# Nanobody replacements against an Actinomycetes protein

The target is an Actinomycetes bacterium protein containing a mycothiol-dependent maleylpyruvate isomerase metal-binding domain.

Target sequence, possibly a single domain: MEAGPRAWIAALRNSHERLAALVAQMSPAQLTNPSYASEWTTAQVLSHLGSGAELAEFSIAAALVPSGTVDREAFPAVWESWNARSPEQRAADCLTTNEARLDRLEQLSDAELAKCGWISSAPSSTRADC

The site is mostly helical and mixes nonpolar side chains with acidic and other polar ones. The binder is a 125-residue nanobody.

Starting sequence: QVQLQESGGGLVQAGGSLRLSCAASGRTFSIYNMGWFRQAPGKEREFVATIRGIRGRTYYTDSVKGRFTISRDNAKNTVYLQMNSLKPDDTAVYYCAANRSSDTIALFESLYDYWGQGTQVTVSS

Structure prediction before any mutation:
Amino acid sequence: MEAGPRAWIAALRNSHERLAALVAQMSPAQLTNPSYASEWTTAQVLSHLGSGAELAEFSIAAALVPSGTVDREAFPAVWESWNARSPEQRAADCLTTNEARLDRLEQLSDAELAKCGWISSAPSSTRADC
Amino acid sequence: QVQLQESGGGLVQAGGSLRLSCAASGRTFSIYNMGWFRQAPGKEREFVATIRGIRGRTYYTDSVKGRFTISRDNAKNTVYLQMNSLKPDDTAVYYCAANRSSDTIALFESLYDYWGQGTQVTVSS
């Protein structure tokens, strides 16, 4: 028995919903406190996760176009934009961007998912381009 | 600009149910993210629930999840909060709020542009 890309996307959806519930309970002050065992504030962790989700969209878009490539020169502008946001905006935008990534993945056809290189099973080839 | 008016508050015994309504004025209600917040005596106003305008997805604070349901009726420019299995800890003034952003998960009051005047919900033990 093997987990397909649809099962993996469902697991990401469940993790997203748990994150949203955690964020929904935080006060603005908690967003600026140091995270447990880390030098990063909670808002900085959320900004890191959200910018990562936005950058992942470049990889998905490139995988769906023949000869598509990822323009890494656009990455600093993404990071600069996230770094300029308030703690509350970082938290909200993290959830929004991750929701958009999940919506994107959930709308892909099986053929499009195959182009993205998902790990499918132990005897099959492994691809990790998305 | 949007004007919001809540209704449906009142006194209810623990275990009971109430449905709050929030009527919105404005032609673009369907794109607004709508939320409910509440403020208990002596506490800061806290997030309860939000519904996204474009995609209709909902998010809840954990203490109400499974008991409260936010919904919207764009034909009536109205958002609802169905509150079931009410507990005395749910006693608060409930506020409806709107955020004009086209598609955001707005979990903090600083992200909302428009606010209603509030409606009192009192749950007796």

Numbering is sequential along each chain, not by an antibody scheme. All structures and effects on binding here come from computation rather than experiment. Each mutant is made from and compared with the reference, the best design so far, beginning with the starting sequence.

## CDR2 and the acidic patch

What does Arg57Glu in the binder's CDR2 do?

Prediction: Computed binding goes down sharply. Arg57 forms salt bridges with target Glu99, Asp103 and Glu106, despite lying near target Arg13. The mutant cannot be placed reliably, but these acids would probably repel a glutamate.

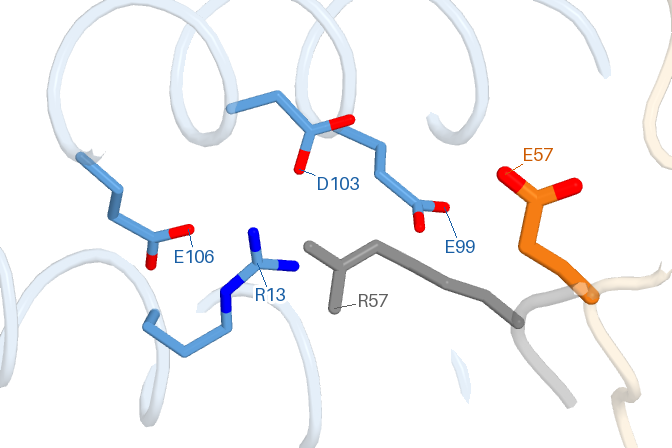
Arg57Glu with target Arg13, Glu99, Asp103 and Glu106, showing the old side chain in gray, the new in orange and target residues in blue. Each close-up shows one of several predicted models, with close polar atoms joined by dashes; the text follows the consensus of the predictions, so the two can differ.

## CDR3 along the target surface

How does the binder fare with Asp103His + Leu111Ser, both in CDR3?

Prediction: There is a large predicted loss. In the reference, binder Asp103 only grazes target Thr96, while Leu111 brushes target Glu88, Gln89 and Ala92. These light contacts do not explain the loss, and the mutant's position is uncertain.

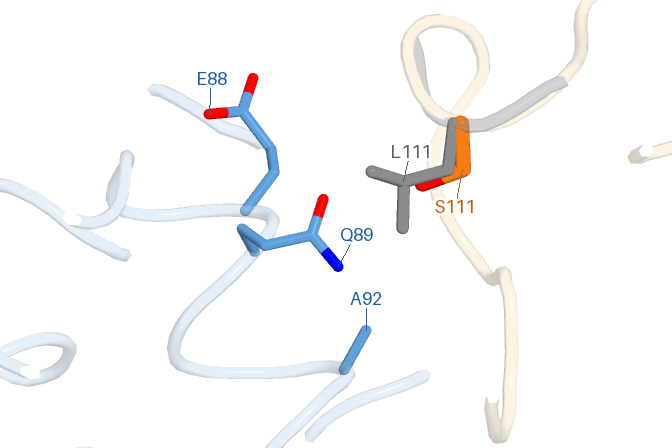
Leu111Ser, overlaid on the earlier pose, with target Glu88, Gln89 and Ala92.

What follows from Asp103Ser + Ile105Val in the same loop?

Prediction: Predicted binding is reduced. Binder Asp103 has little contact to lose, whereas Ile105 rests against target Leu95, Thr96 and Glu99. The shorter valine may cover that surface less well, but there is no dependable model of the complex, and either replacement could be responsible.

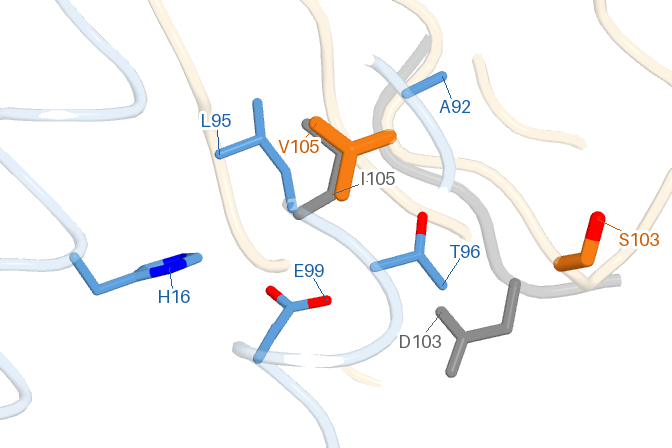
Asp103Ser + Ile105Val with target His16, Ala92, Leu95, Thr96 and Glu99.

What is the effect of Ser102Arg in CDR3?

Prediction: Computed binding goes up, and this mutant becomes the reference. Serine has no lasting contact, but arginine reaches target Asp93 to form a salt bridge, which apparently outweighs its closeness to the positive target Arg85. Binder Thr104 also gains a hydrogen bond to Asp93, and Leu111 settles against target Glu88, although Arg57 loses its bridge to target Glu106.

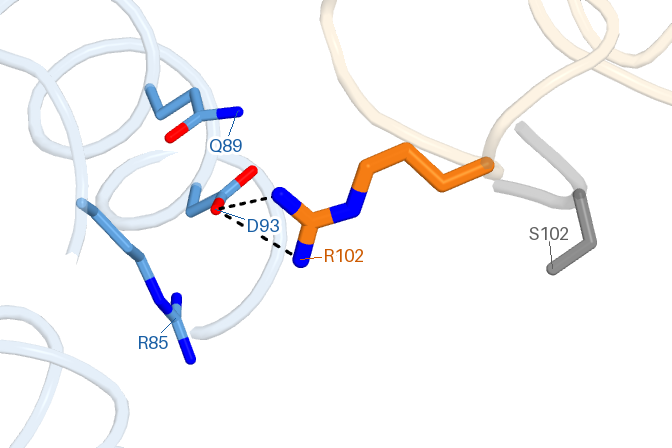
Ser102Arg, with the earlier binder overlaid on the new pose, beside target Arg85, Gln89 and Asp93.

## Where CDR2 and CDR3 meet the target

What happens with Arg57His + Ile105Ser, one in each loop?

Prediction: The pair brings a predicted loss. His57 hydrogen-bonds to target Glu99 and Asp103 where arginine makes salt bridges. Ser105 adds a hydrogen bond to target Thr96 but gives up isoleucine's packing, and the bridge from Arg102 to target Asp93 disappears. Hydrogen bonds seem a poor exchange for charge pairing and nonpolar bulk here.

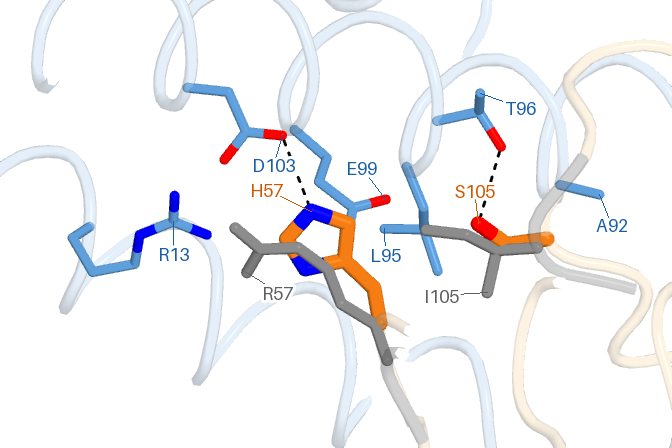
Arg57His + Ile105Ser with target Arg13, Ala92, Leu95, Thr96, Glu99 and Asp103.

How does the CDR3 mutant Ser101Asn + Ile105Tyr compare?

Prediction: Predicted binding is improved, and both replacements enter the reference. Tyr105 keeps the packing against target Leu95, Thr96 and Glu99, and trades a backbone hydrogen bond to Thr96 for hydrogen bonds to target His16 and Glu99. Binder Arg55 takes over Arg57's bridge to Glu99, while Arg57 leaves target Arg13 and pairs with target Glu17. Binder position 101 has no stable contact before or after, so tyrosine is the likelier contributor, though it is not tested alone.

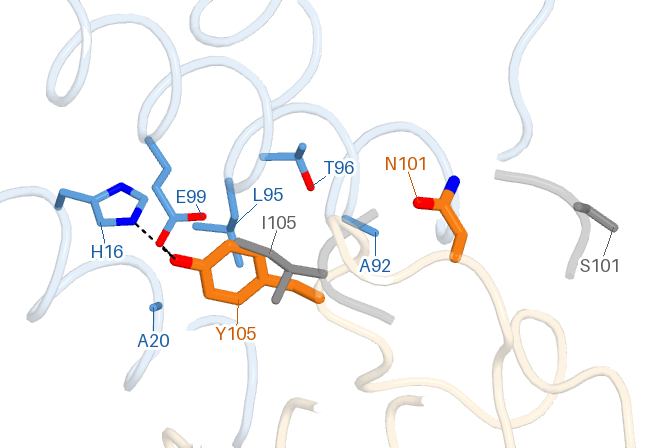
Ser101Asn + Ile105Tyr with target His16, Ala20, Ala92, Leu95, Thr96 and Glu99.

What comes of Tyr59Leu + Arg100Asp, in CDR2 and CDR3 respectively?

Prediction: A predicted gain makes this the new reference. Tyr59 lies against target Ala20, while Leu59 also meets target Ala24, a plausible fit between nonpolar surfaces. Arg57 returns from target Glu17 to Glu99 and Asp103, Arg55 loses its Glu99 bridge, and Tyr105 loses its bond to target His16. Neither residue at binder position 100 holds a steady contact, but the charge reversal could act indirectly, so credit cannot be assigned.

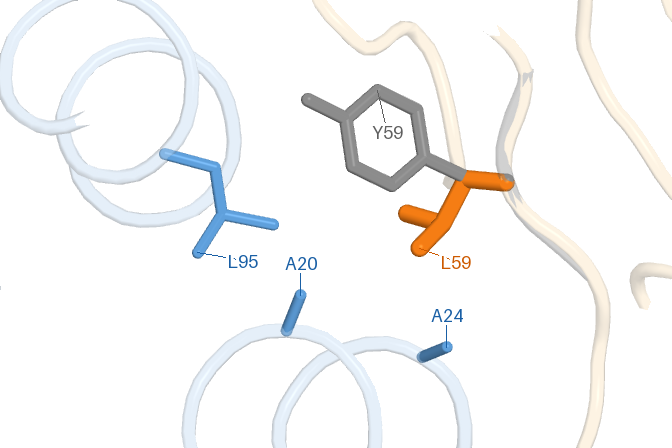
Tyr59Leu, with the earlier binder overlaid on the new pose, beside target Ala20, Ala24 and Leu95.

What does Tyr105Phe in CDR3 do?

Prediction: Predicted binding is essentially unchanged, and the reference keeps tyrosine. Both rings lie against target Leu95, Thr96 and Glu99, with a backbone hydrogen bond to Thr96 in each case. The hydroxyl's bond to Glu99 goes, as does Leu59's contact with target Ala24, suggesting that both are dispensable and that the ring matters more.

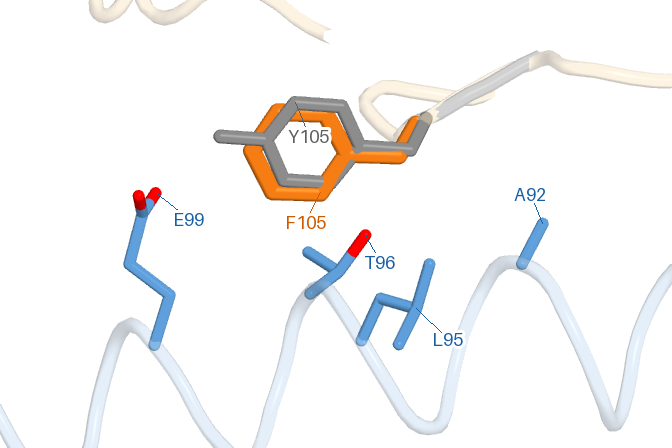
Tyr105Phe with target Ala92, Leu95, Thr96 and Glu99.

How does the binder respond to Leu59Val + Tyr105Lys?

Prediction: Computed binding goes down steeply. No trustworthy arrangement of the complex emerges. Valine may fall short of target Ala20 and Ala24, and flexible, charged lysine may replace the ring poorly over target Leu95, even with Glu99 nearby.

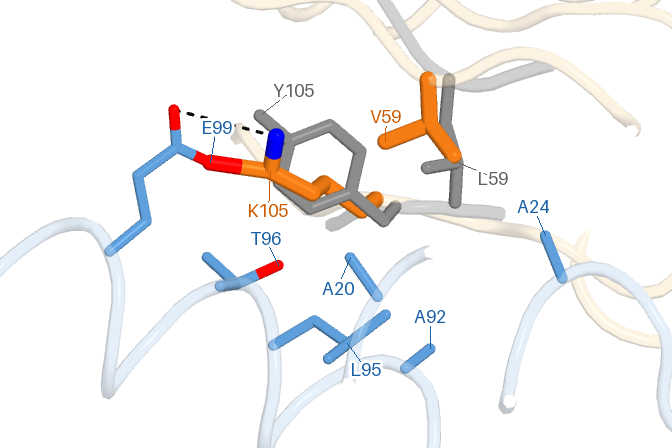
Leu59Val + Tyr105Lys with target Ala20, Ala24, Ala92, Leu95, Thr96 and Glu99.

## The nonpolar patch and the CDR2 arginines

What results from Asn33Ser + Leu107Val, in CDR1 and CDR3?

Prediction: Computed binding stays about level, so neither replacement is kept. Binder position 33 has no regular target partner either way. Leu107 touches target Val23, Ala24 and Ala92, whereas valine retains only Ala24. New packing of binder Phe108 against target Val23 and Met26 may compensate.

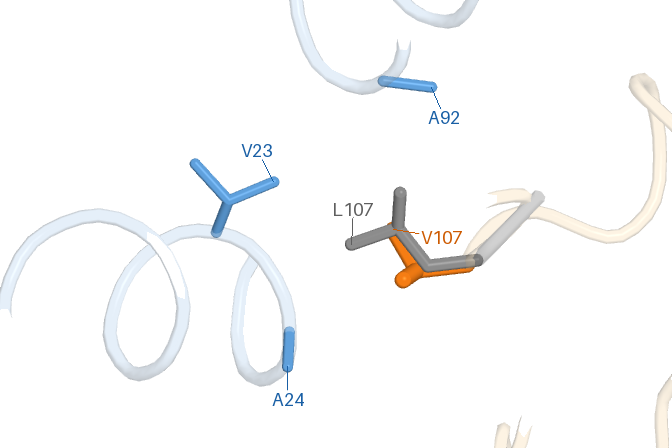
Leu107Val with target Val23, Ala24 and Ala92.

What is the effect of Arg55Tyr in CDR2?

Prediction: There is no clear predicted gain or loss, and the reference stands. Arg55 now only skims target Asp103, and tyrosine finds no lasting contact, so little appears to be at stake.

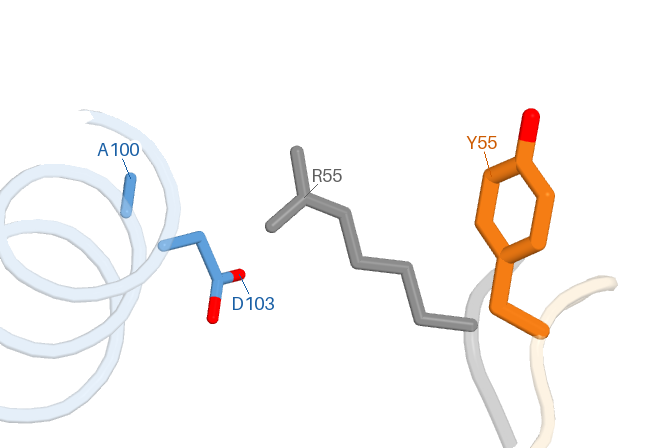
Arg55Tyr with target Ala100 and Asp103.

How does Arg52Leu + Leu107Asn, spanning CDR2 and CDR3, fare?

Prediction: Predicted binding is greatly reduced. Leu52 offers nothing in place of arginine's salt bridge to target Glu99. Asn107 exchanges leucine's nonpolar packing for a hydrogen bond to the backbone of target Val23. Although Phe108 gains contact with Val23, Arg102 loses its bridge to target Asp93. Lost charge pairing and lost packing may both contribute.

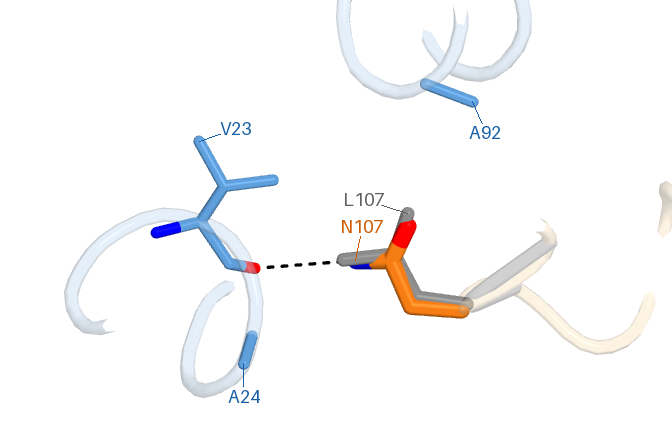
Leu107Asn with target Val23, Ala24 and Ala92.

What happens with Phe108Lys in CDR3?

Prediction: The predicted loss is large. Phe108 nestles among target Pro28, Leu31, Glu88 and Ala91. The mutant's placement is unresolved, but a charge probably suits this mostly nonpolar patch poorly, despite Glu88.

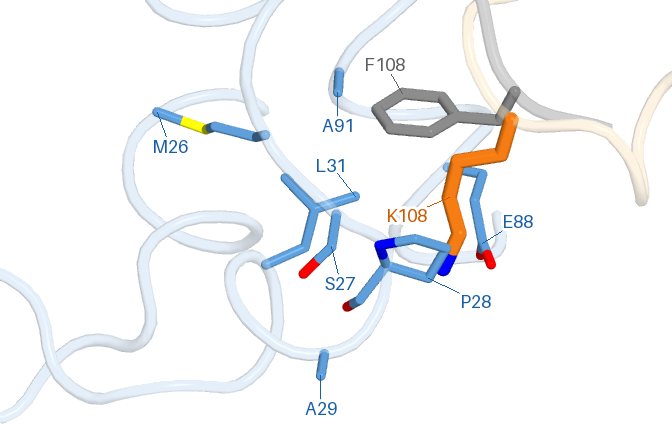
Phe108Lys, overlaid on the earlier pose, with target Met26, Ser27, Pro28, Ala29, Leu31, Glu88 and Ala91.

What follows from Arg57Leu in CDR2?

Prediction: Computed binding goes down. Leucine avoids the like charge of target Arg13, but forfeits the bridges to target Glu99 and Asp103 and only grazes Glu99. Together with the glutamate and histidine mutants, this points to a preference for positive charge here.

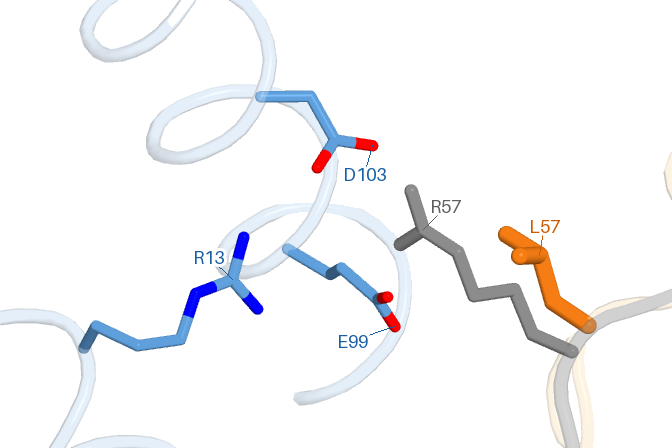
Arg57Leu with target Arg13, Glu99 and Asp103.

## The CDR3 leucines

How does Leu107Ile + Leu111Tyr compare with the reference?

Prediction: Predicted binding is much reduced. Ile107 keeps target Val23 but loses Ala24 and Ala92. Tyr111 retains leucine's packing against target Glu88 and Gln89, hydrogen-bonds to their backbone and reaches Ala92. Since the Val107 mutant also sheds packing and is tolerated, these contacts do not readily explain the loss.

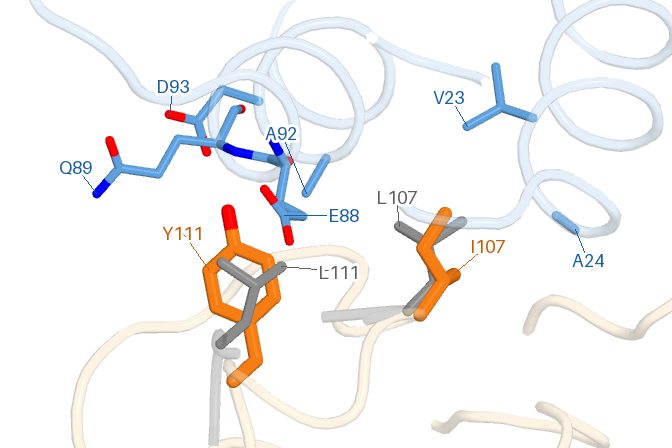
Leu107Ile + Leu111Tyr with target Val23, Ala24, Glu88, Gln89, Ala92 and Asp93.

What does Leu111Ala do?

Prediction: Computed binding goes down by a wide margin. Alanine loses leucine's packing against target Glu88 and Gln89, and binder Leu59 slips off target Ala24. Leucine's length appears important, perhaps because it covers the carbon portions of those polar side chains or supports the loop's shape.

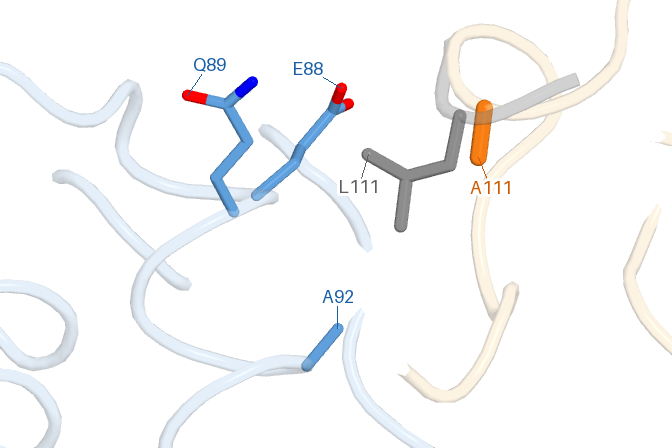
Leu111Ala with target Glu88, Gln89 and Ala92.

## The whole interface

The best design carries Tyr59Leu + Arg100Asp + Ser101Asn + Ser102Arg + Ile105Tyr. Its predicted binding is greatly improved over the start, and its interface is modelled with confidence.

Final sequence: QVQLQESGGGLVQAGGSLRLSCAASGRTFSIYNMGWFRQAPGKEREFVATIRGIRGRTLYTDSVKGRFTISRDNAKNTVYLQMNSLKPDDTAVYYCAANDNRDTYALFESLYDYWGQGTQVTVSS

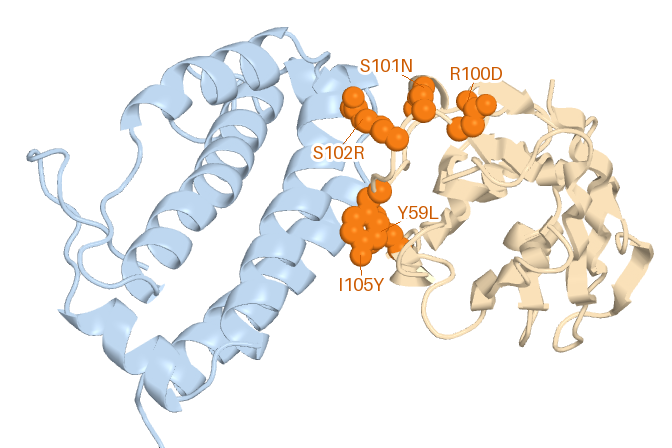
The final complex, with the target pale blue, the binder pale orange and side chains that differ from the start as orange spheres.

The predictions favor arginines facing the target's acids: binder Arg57 at Glu99 and Asp103, Arg102 at Asp93 and, less certainly, Arg52 at Glu99. They also favor substantial nonpolar side chains: an aromatic ring at binder position 105 over target Leu95, Phe108 against target Pro28 and Leu31, and Leu111 against target Glu88 and Gln89. Leucines at binder positions 59 and 107 appear to suit the surface around target Ala20, Val23 and Ala24, though that evidence comes from paired replacements.

The clearest things to avoid in the binder are removing or reversing the charge at 57, lysine at 108 and shortening Leu111. Paired mutants add caution about small or charged residues at 105, a polar residue at 107, and Ile107 combined with Tyr111.